Q: What is the target?

A: It is an excisionase from Pseudomonadota, possibly a single domain of it.

Q: Here is the target sequence: MGNASQWVLIKRFAEITGYSENAVRHKIKGGVWIEGRVWRKAPDGRIFVNLGEFERWVESDALIKAF

And here is the starting minibinder, 94 residues long: SSLKEQIRRILKRIRDEVDRRAEEEGVSPEEEDKNPKAYIYYTALDFLPSFVVALLEGNADEALRNMRDFFEEKEELRHLLPLVEEVKDLYMRL

In silico complex, binder last:
Amino acid sequence: MGNASQWVLIKRFAEITGYSENAVRHKIKGGVWIEGRVWRKAPDGRIFVNLGEFERWVESDALIKAF
Amino acid sequence: SSLKEQIRRILKRIRDEVDRRAEEEGVSPEEEDKNPKAYIYYTALDFLPSFVVALLEGNADEALRNMRDFFEEKEELRHLLPLVEEVKDLYMRL
Repeated sequence: MGNASQWVLIKRFAEITGYSENAVRHKIKGGVWIEGRVWRKAPDGRIFVNLGEFERWVESDALIKAF
Repeated sequence: SSLKEQIRRILKRIRDEVDRRAEEEGVSPEEEDKNPKAYIYYTALDFLPSFVVALLEGNADEALRNMRDFFEEKEELRHLLPLVEEVKDLYMRL
């Protein structure tokens, strides 16, 4: 949970963060999370999410207030 | 005001209006899986921090495009599209 480079499958990401898998898929499908940064499709077609980039995104609400 | 300050004010206006609509509809973020309005409004709110992060990293082209497309596609958000276009115009001047 503190490794900024860790890529995990959607199911594992949901387990770690407490999001439902559907909520994660919504953020990906809606384009909220930038492909290639927060998530990417592996060569086998499976979607991985980057825990470190997610943590940065979580912290960004404070940045909007300061921005 | 700086261009960034102008962008911030518009993002706040977008956030405030989307928050108002979500409250008016009585929806919460926990309902995103099963309630289309919750999905629409809370996804719209999510675009704001995503855009700011991308802007701070020096390239928000894709984040802005995704936000604009979402606001254009969803009828519930269409009235806010002009504000997103203002953000785009200001961003392109940075």

Where do they meet?

A: The site is mostly helical. It includes target H26 and K27, a loop containing G31 and V32, and the stretch from E53 to F67. The binder's second helix supplies most contacts. All structures and binding outcomes here are computed, not measured.

Q: Does the binder's I7→M variant lose affinity?

A: No, predicted affinity is preserved. In the first helix, methionine rests against target F67, which isoleucine only grazes. That brings no clear benefit, so the start remains the best design so far.

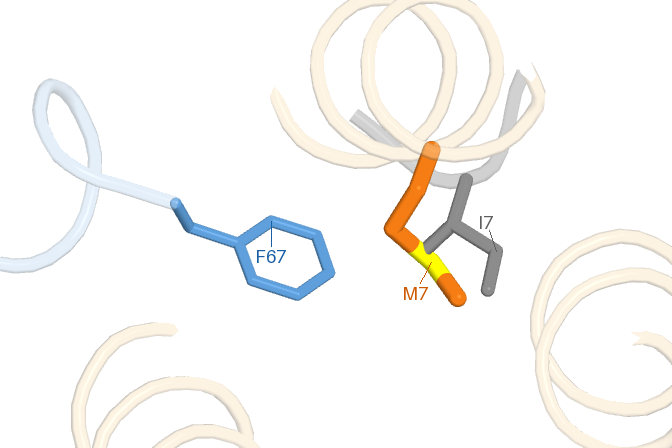
I7→M beside target F67, with the old side chain gray, the new one orange and target residues blue. Only one of the repeated predictions is pictured each time, with dashes for its possible hydrogen bonds; the text follows the consensus of the predictions, so the two can differ.

Q: Does E32→L + D46→Y leave binding unchanged?

A: No, predicted binding goes down. Binder loop residue E32 only brushes target H26 and K27, but D46, in the second helix, forms a salt bridge with target K27 and lies against V32 and W57. The variant cannot be placed reliably, so the lost charge pair is only a possible cause.

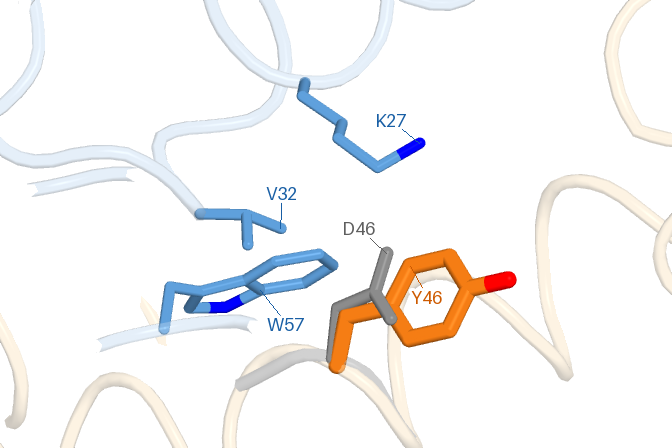
D46→Y with target K27, V32 and W57.

Q: Is P49→G an improvement over the best design so far?

A: Yes, a large predicted improvement, and it is carried forward. Proline presses against target S60, while glycine hardly reaches W57 or S60. Binder V52 now meets target S60, and binder V53 meets target W57. Removing the rigid ring may let the second helix settle closer.

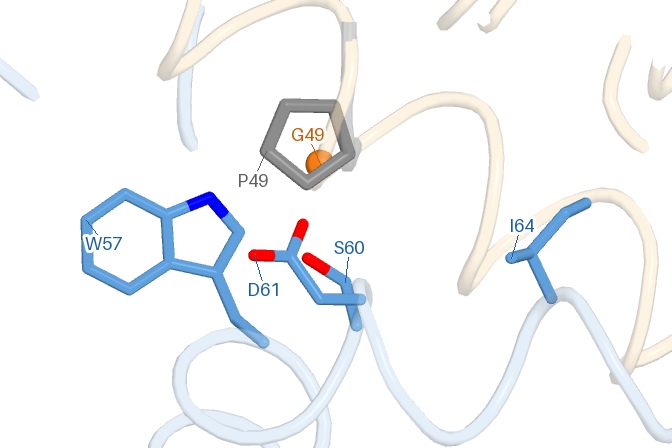
P49→G with target W57, S60, D61 and I64.

Q: What does K4→I do to the strength of the complex?

A: It is predicted to weaken it. Lysine lies against target F67, whereas isoleucine finds no lasting partner. Binder I7 and R8 also lose F67, and binder R15 approaches the like-charged target K65, suggesting that the first helix shifts.

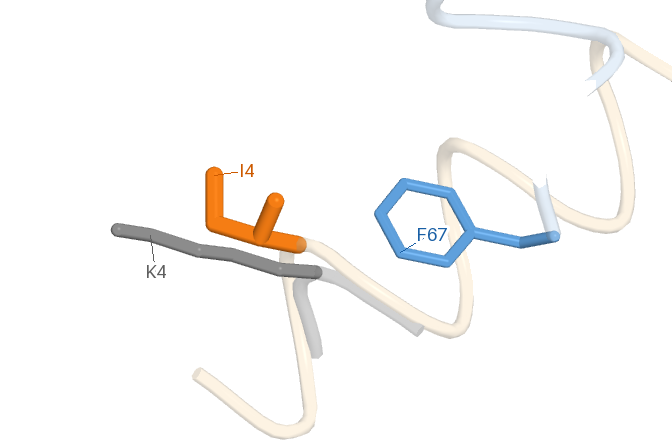
K4→I with target F67.

Q: True or false: Y39→S would favor binding.

A: False; predicted binding is unaffected. In this design, neither side chain at this second-helix position holds a steady contact with the target.

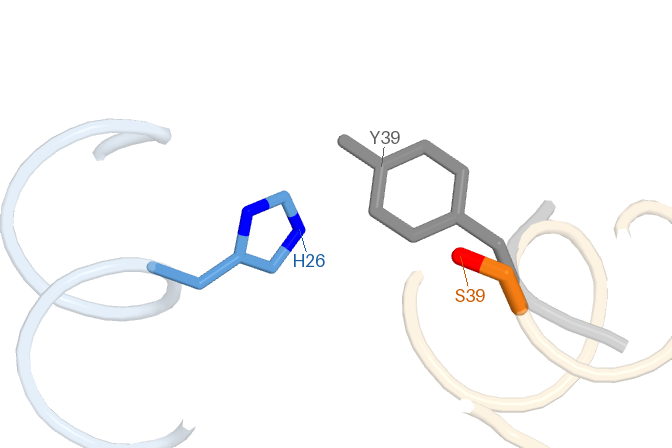
Y39→S with target H26.

Q: How would you sort K4→M + G49→N: stronger binder, weaker binder or no change?

A: A much weaker binder, by prediction. Methionine loses lysine's contact with target F67. Asparagine reaches target W57 and D61, and its backbone hydrogen-bonds to S60. Despite those contacts, it may obstruct the close fit that glycine allows, though this round cannot separate the substitutions.

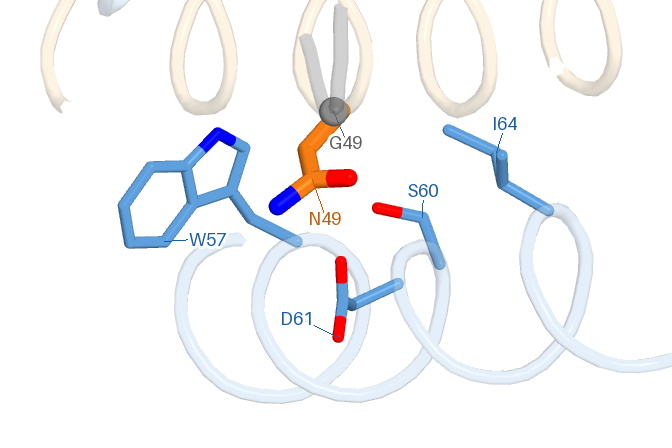
G49→N with target W57, S60, D61 and I64.

Q: Does the G49→Y + S50→I variant lose affinity?

A: Yes, predicted affinity falls sharply, and no dependable bound arrangement emerges. Binder S50 hydrogen-bonds to target W57 and the V32 backbone, which isoleucine's side chain cannot do. Tyrosine also puts a large ring where glycine leaves room. Either could spoil the fit.

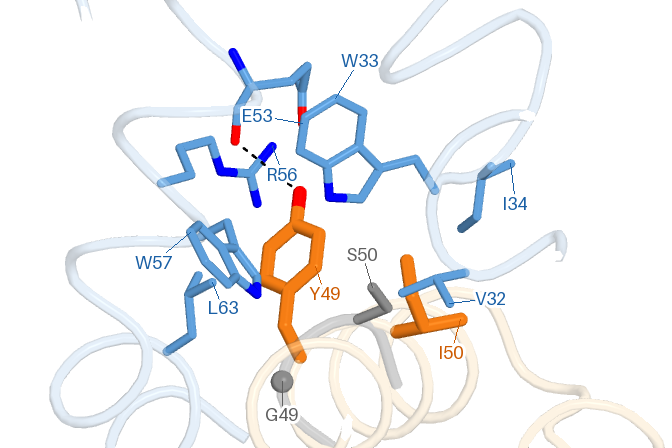
G49→Y + S50→I with target residues including V32, R56 and W57.

Q: Does F47→L + E57→K leave binding unchanged?

A: No, modelled binding drops steeply. Leucine keeps phenylalanine's contacts with target G31 and V32. At the end of the second helix, lysine gives up glutamate's salt bridges to target R37 and R56 and puts positive charge near R37. Charge reversal seems the likelier cause, but is not isolated.

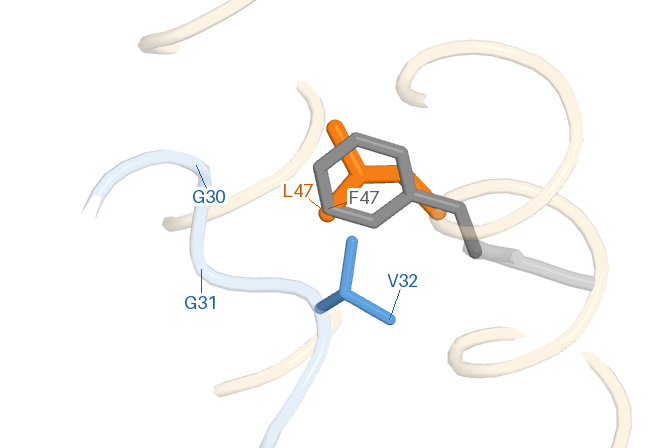
F47→L with target G30, G31 and V32.

Q: Is F47→G an improvement?

A: No, it is a large predicted step backward, with no trustworthy placement of the binder. Glycine removes the ring covering target G31 and V32, probably sacrificing hydrophobic packing and perhaps loosening the helix.

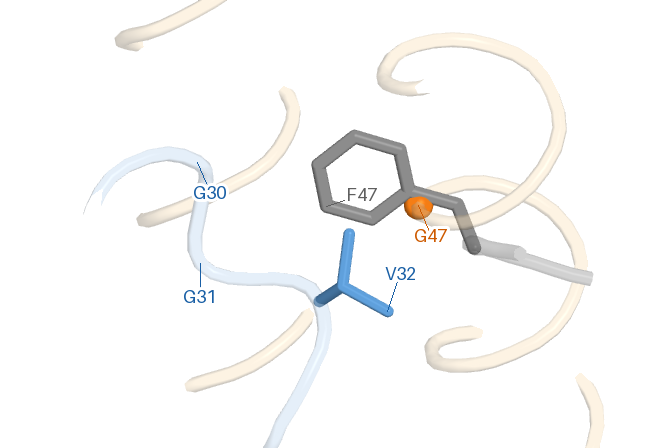
F47→G with target G30, G31 and V32.

Q: What does Y39→W do to the strength of the complex?

A: Nothing notable is predicted. Like tyrosine here, the larger ring finds no consistent partner on the target.

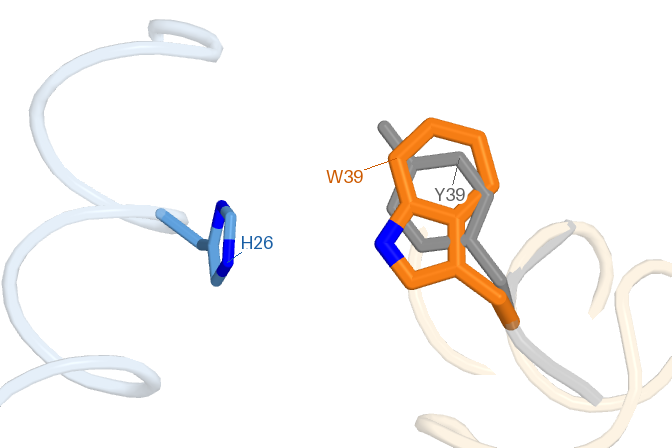
Y39→W with target H26.

Q: True or false: E57→D would favor binding.

A: True, by prediction, and it is kept. Aspartate retains the salt bridge to target R56 and stays near the like-charged target E53, while glutamate's contact with target R37 is not seen in this round. The shorter acid may fit better, but the contacts do not explain the gain.

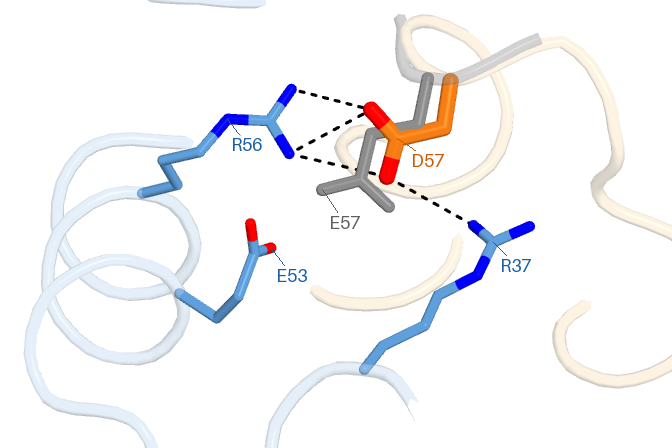
E57→D with target R37, E53 and R56.

Q: Is R8→M + E32→Y a stronger binder, a weaker binder or no change?

A: A stronger predicted binder, and both substitutions are carried forward. Arginine touches target I64 and hydrogen-bonds to the F67 backbone; methionine nestles against L63, I64 and F67. Glutamate only skims target K27, whereas tyrosine rests on A23 and H26. Both plausibly bury more nonpolar surface, so neither gets sole credit.

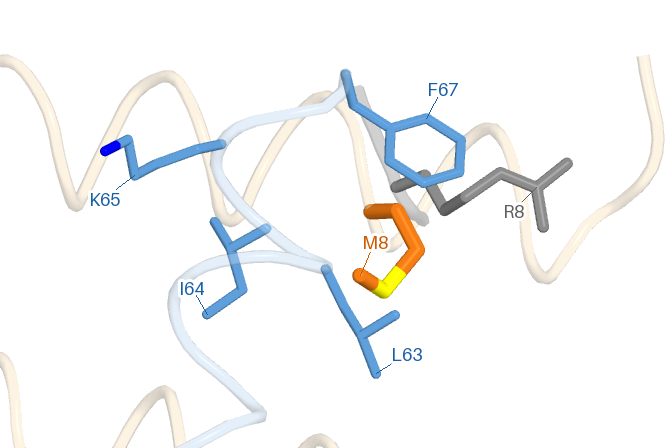
R8→M with target L63, I64, K65 and F67.

Q: Does the M92→R variant lose affinity?

A: No, computed affinity is preserved. This position lies in the binder's fourth helix, where neither residue steadily engages the target.

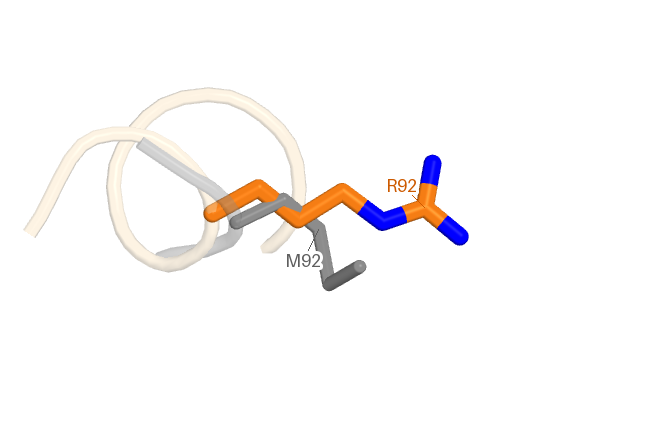
M92→R, with no target residue close enough to draw.

Q: Does M8→L leave binding unchanged?

A: Yes, essentially, in the prediction. Leucine keeps target F67 but loses L63 and I64, while binder V52 picks up target L63, perhaps compensating. Methionine stays.

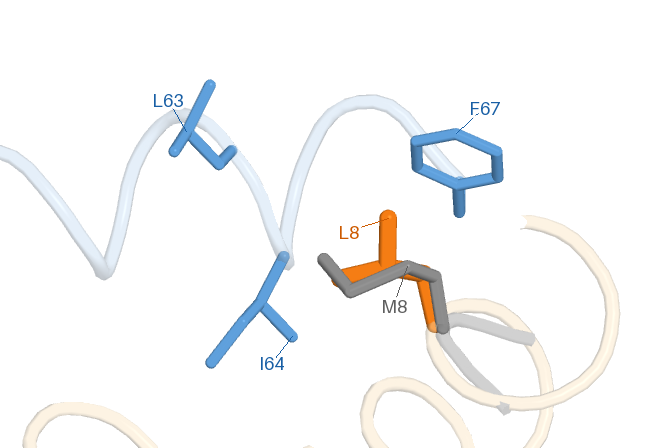
M8→L with target L63, I64 and F67.

Q: Is R9→Y an improvement over the best design so far?

A: No, it is predicted to be on par. Arginine in the first helix leans on target F67 and tyrosine scarcely does, suggesting that this contact matters little.

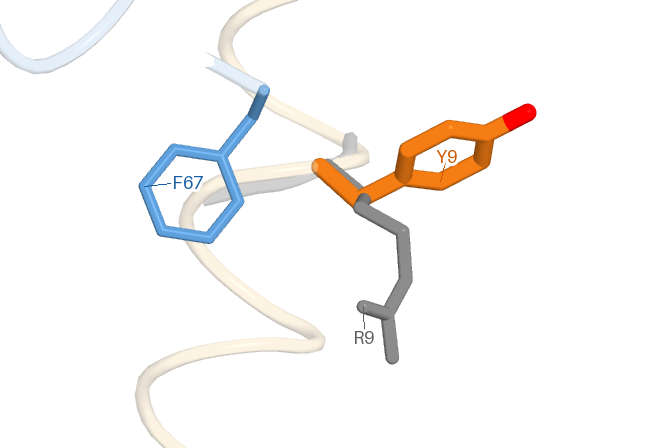
R9→Y with target F67.

Q: What does V52→N + V53→D do to the strength of the complex?

A: It greatly weakens the modelled complex. These second-helix valines sit against target S60, I64 and R56. Asparagine keeps I64 and hydrogen-bonds to the S60 backbone, while aspartate forms a salt bridge with R56 but lies near target E53. Repulsion and the cost of burying polar groups may outweigh the new bonds.

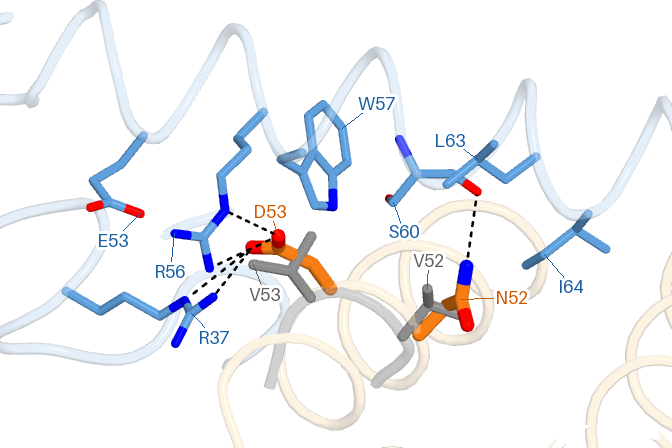
V52→N + V53→D with target residues including E53, R56, S60 and I64.

Q: True or false: K12→W + A54→T would favor binding.

A: False; it is expected to disfavor binding. In the first helix, lysine spans target I64, K65 and F67, but tryptophan misses F67. In the second, threonine presses on target R37, which alanine only grazes. Binder S50 also loses its hydrogen bond to target W57. Either substitution could be responsible.

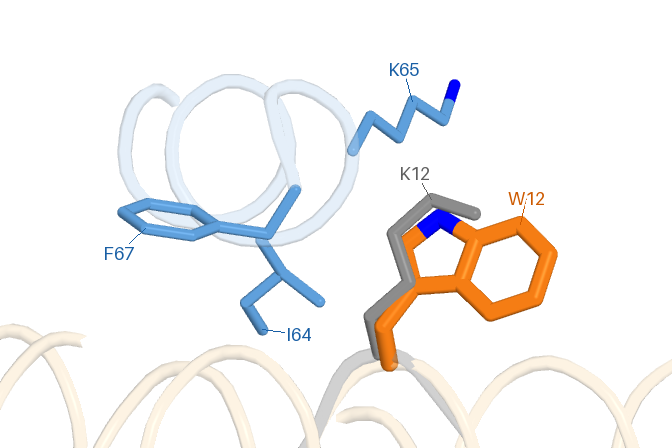
K12→W with target I64, K65 and F67.

Q: Where does K12→I + Y39→T belong: stronger, weaker or no change?

A: Much weaker, by prediction. Of lysine's partners, isoleucine keeps only target I64, and binder M8, R9 and R15 lose contacts too. Binder Y39 touches target H26 in this design, as does threonine, which points tentatively to position 12.

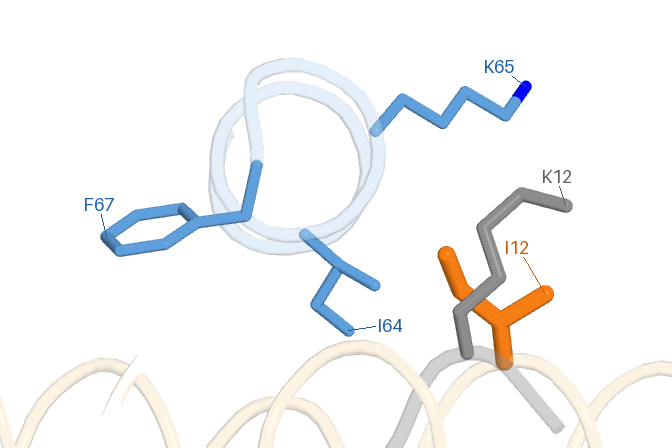
K12→I with target I64, K65 and F67.

Q: Does the K12→D + Y32→M variant lose affinity?

A: Yes, a great deal of predicted affinity is lost. The short aspartate reaches only target I64, dropping K65 and F67, and methionine gives up tyrosine's packing against target A23 and H26. Both losses may contribute.

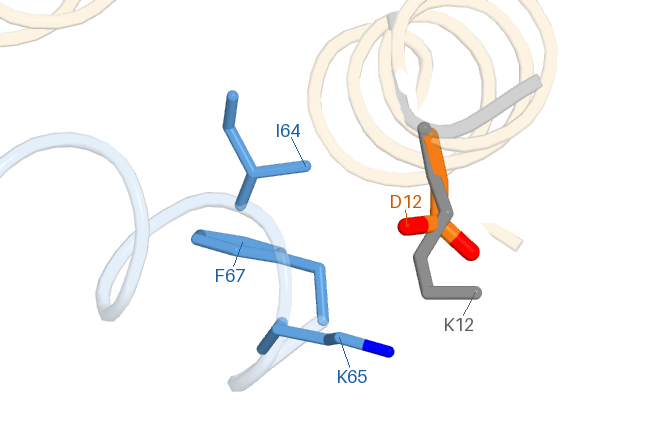
K12→D with target I64, K65 and F67.

Q: Which design is best overall?

A: The one carrying R8→M + E32→Y + P49→G + E57→D, which is predicted to bind far better than the start, with a confidently modelled interface. Its sequence is: SSLKEQIMRILKRIRDEVDRRAEEEGVSPEEYDKNPKAYIYYTALDFLGSFVVALLDGNADEALRNMRDFFEEKEELRHLLPLVEEVKDLYMRL

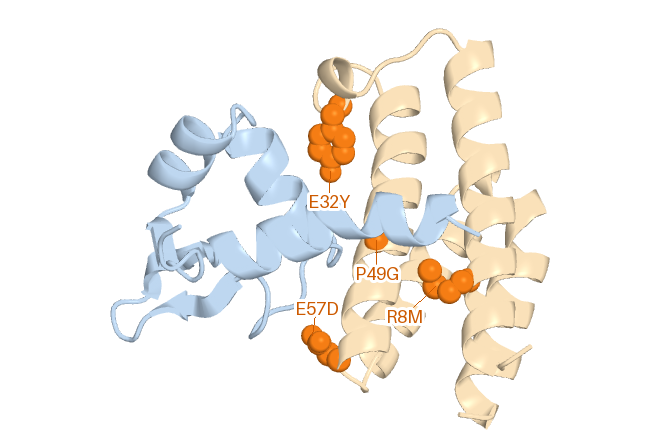
The final complex, with the target pale blue, the binder pale orange and side chains that differ from the start as orange spheres.

Q: What does this target want from a binder?

A: The predictions favor a closely seated second helix, with glycine at 49, a hydrophobic F47 over target G31 and V32, and nonpolar residues at 52 and 53. They favor keeping binder S50 for hydrogen bonds and D46 opposite target K27. A short acid suits position 57, which pairs with both target R37 and R56 in the final model.

Around that core, they favor methionine or leucine at binder position 8, a long lysine at 12 along target I64 to F67, and tyrosine at 32 against target A23 and H26. Several of these preferences rest only on paired substitutions. Binder positions 7, 9, 39 and 92 tolerate the single changes tried. The predictions argue against bulk at 49, stripping the side chain from 47, isoleucine at 4, positive charge at 57, and trading nonpolar packing for polar bonds at 52 and 53.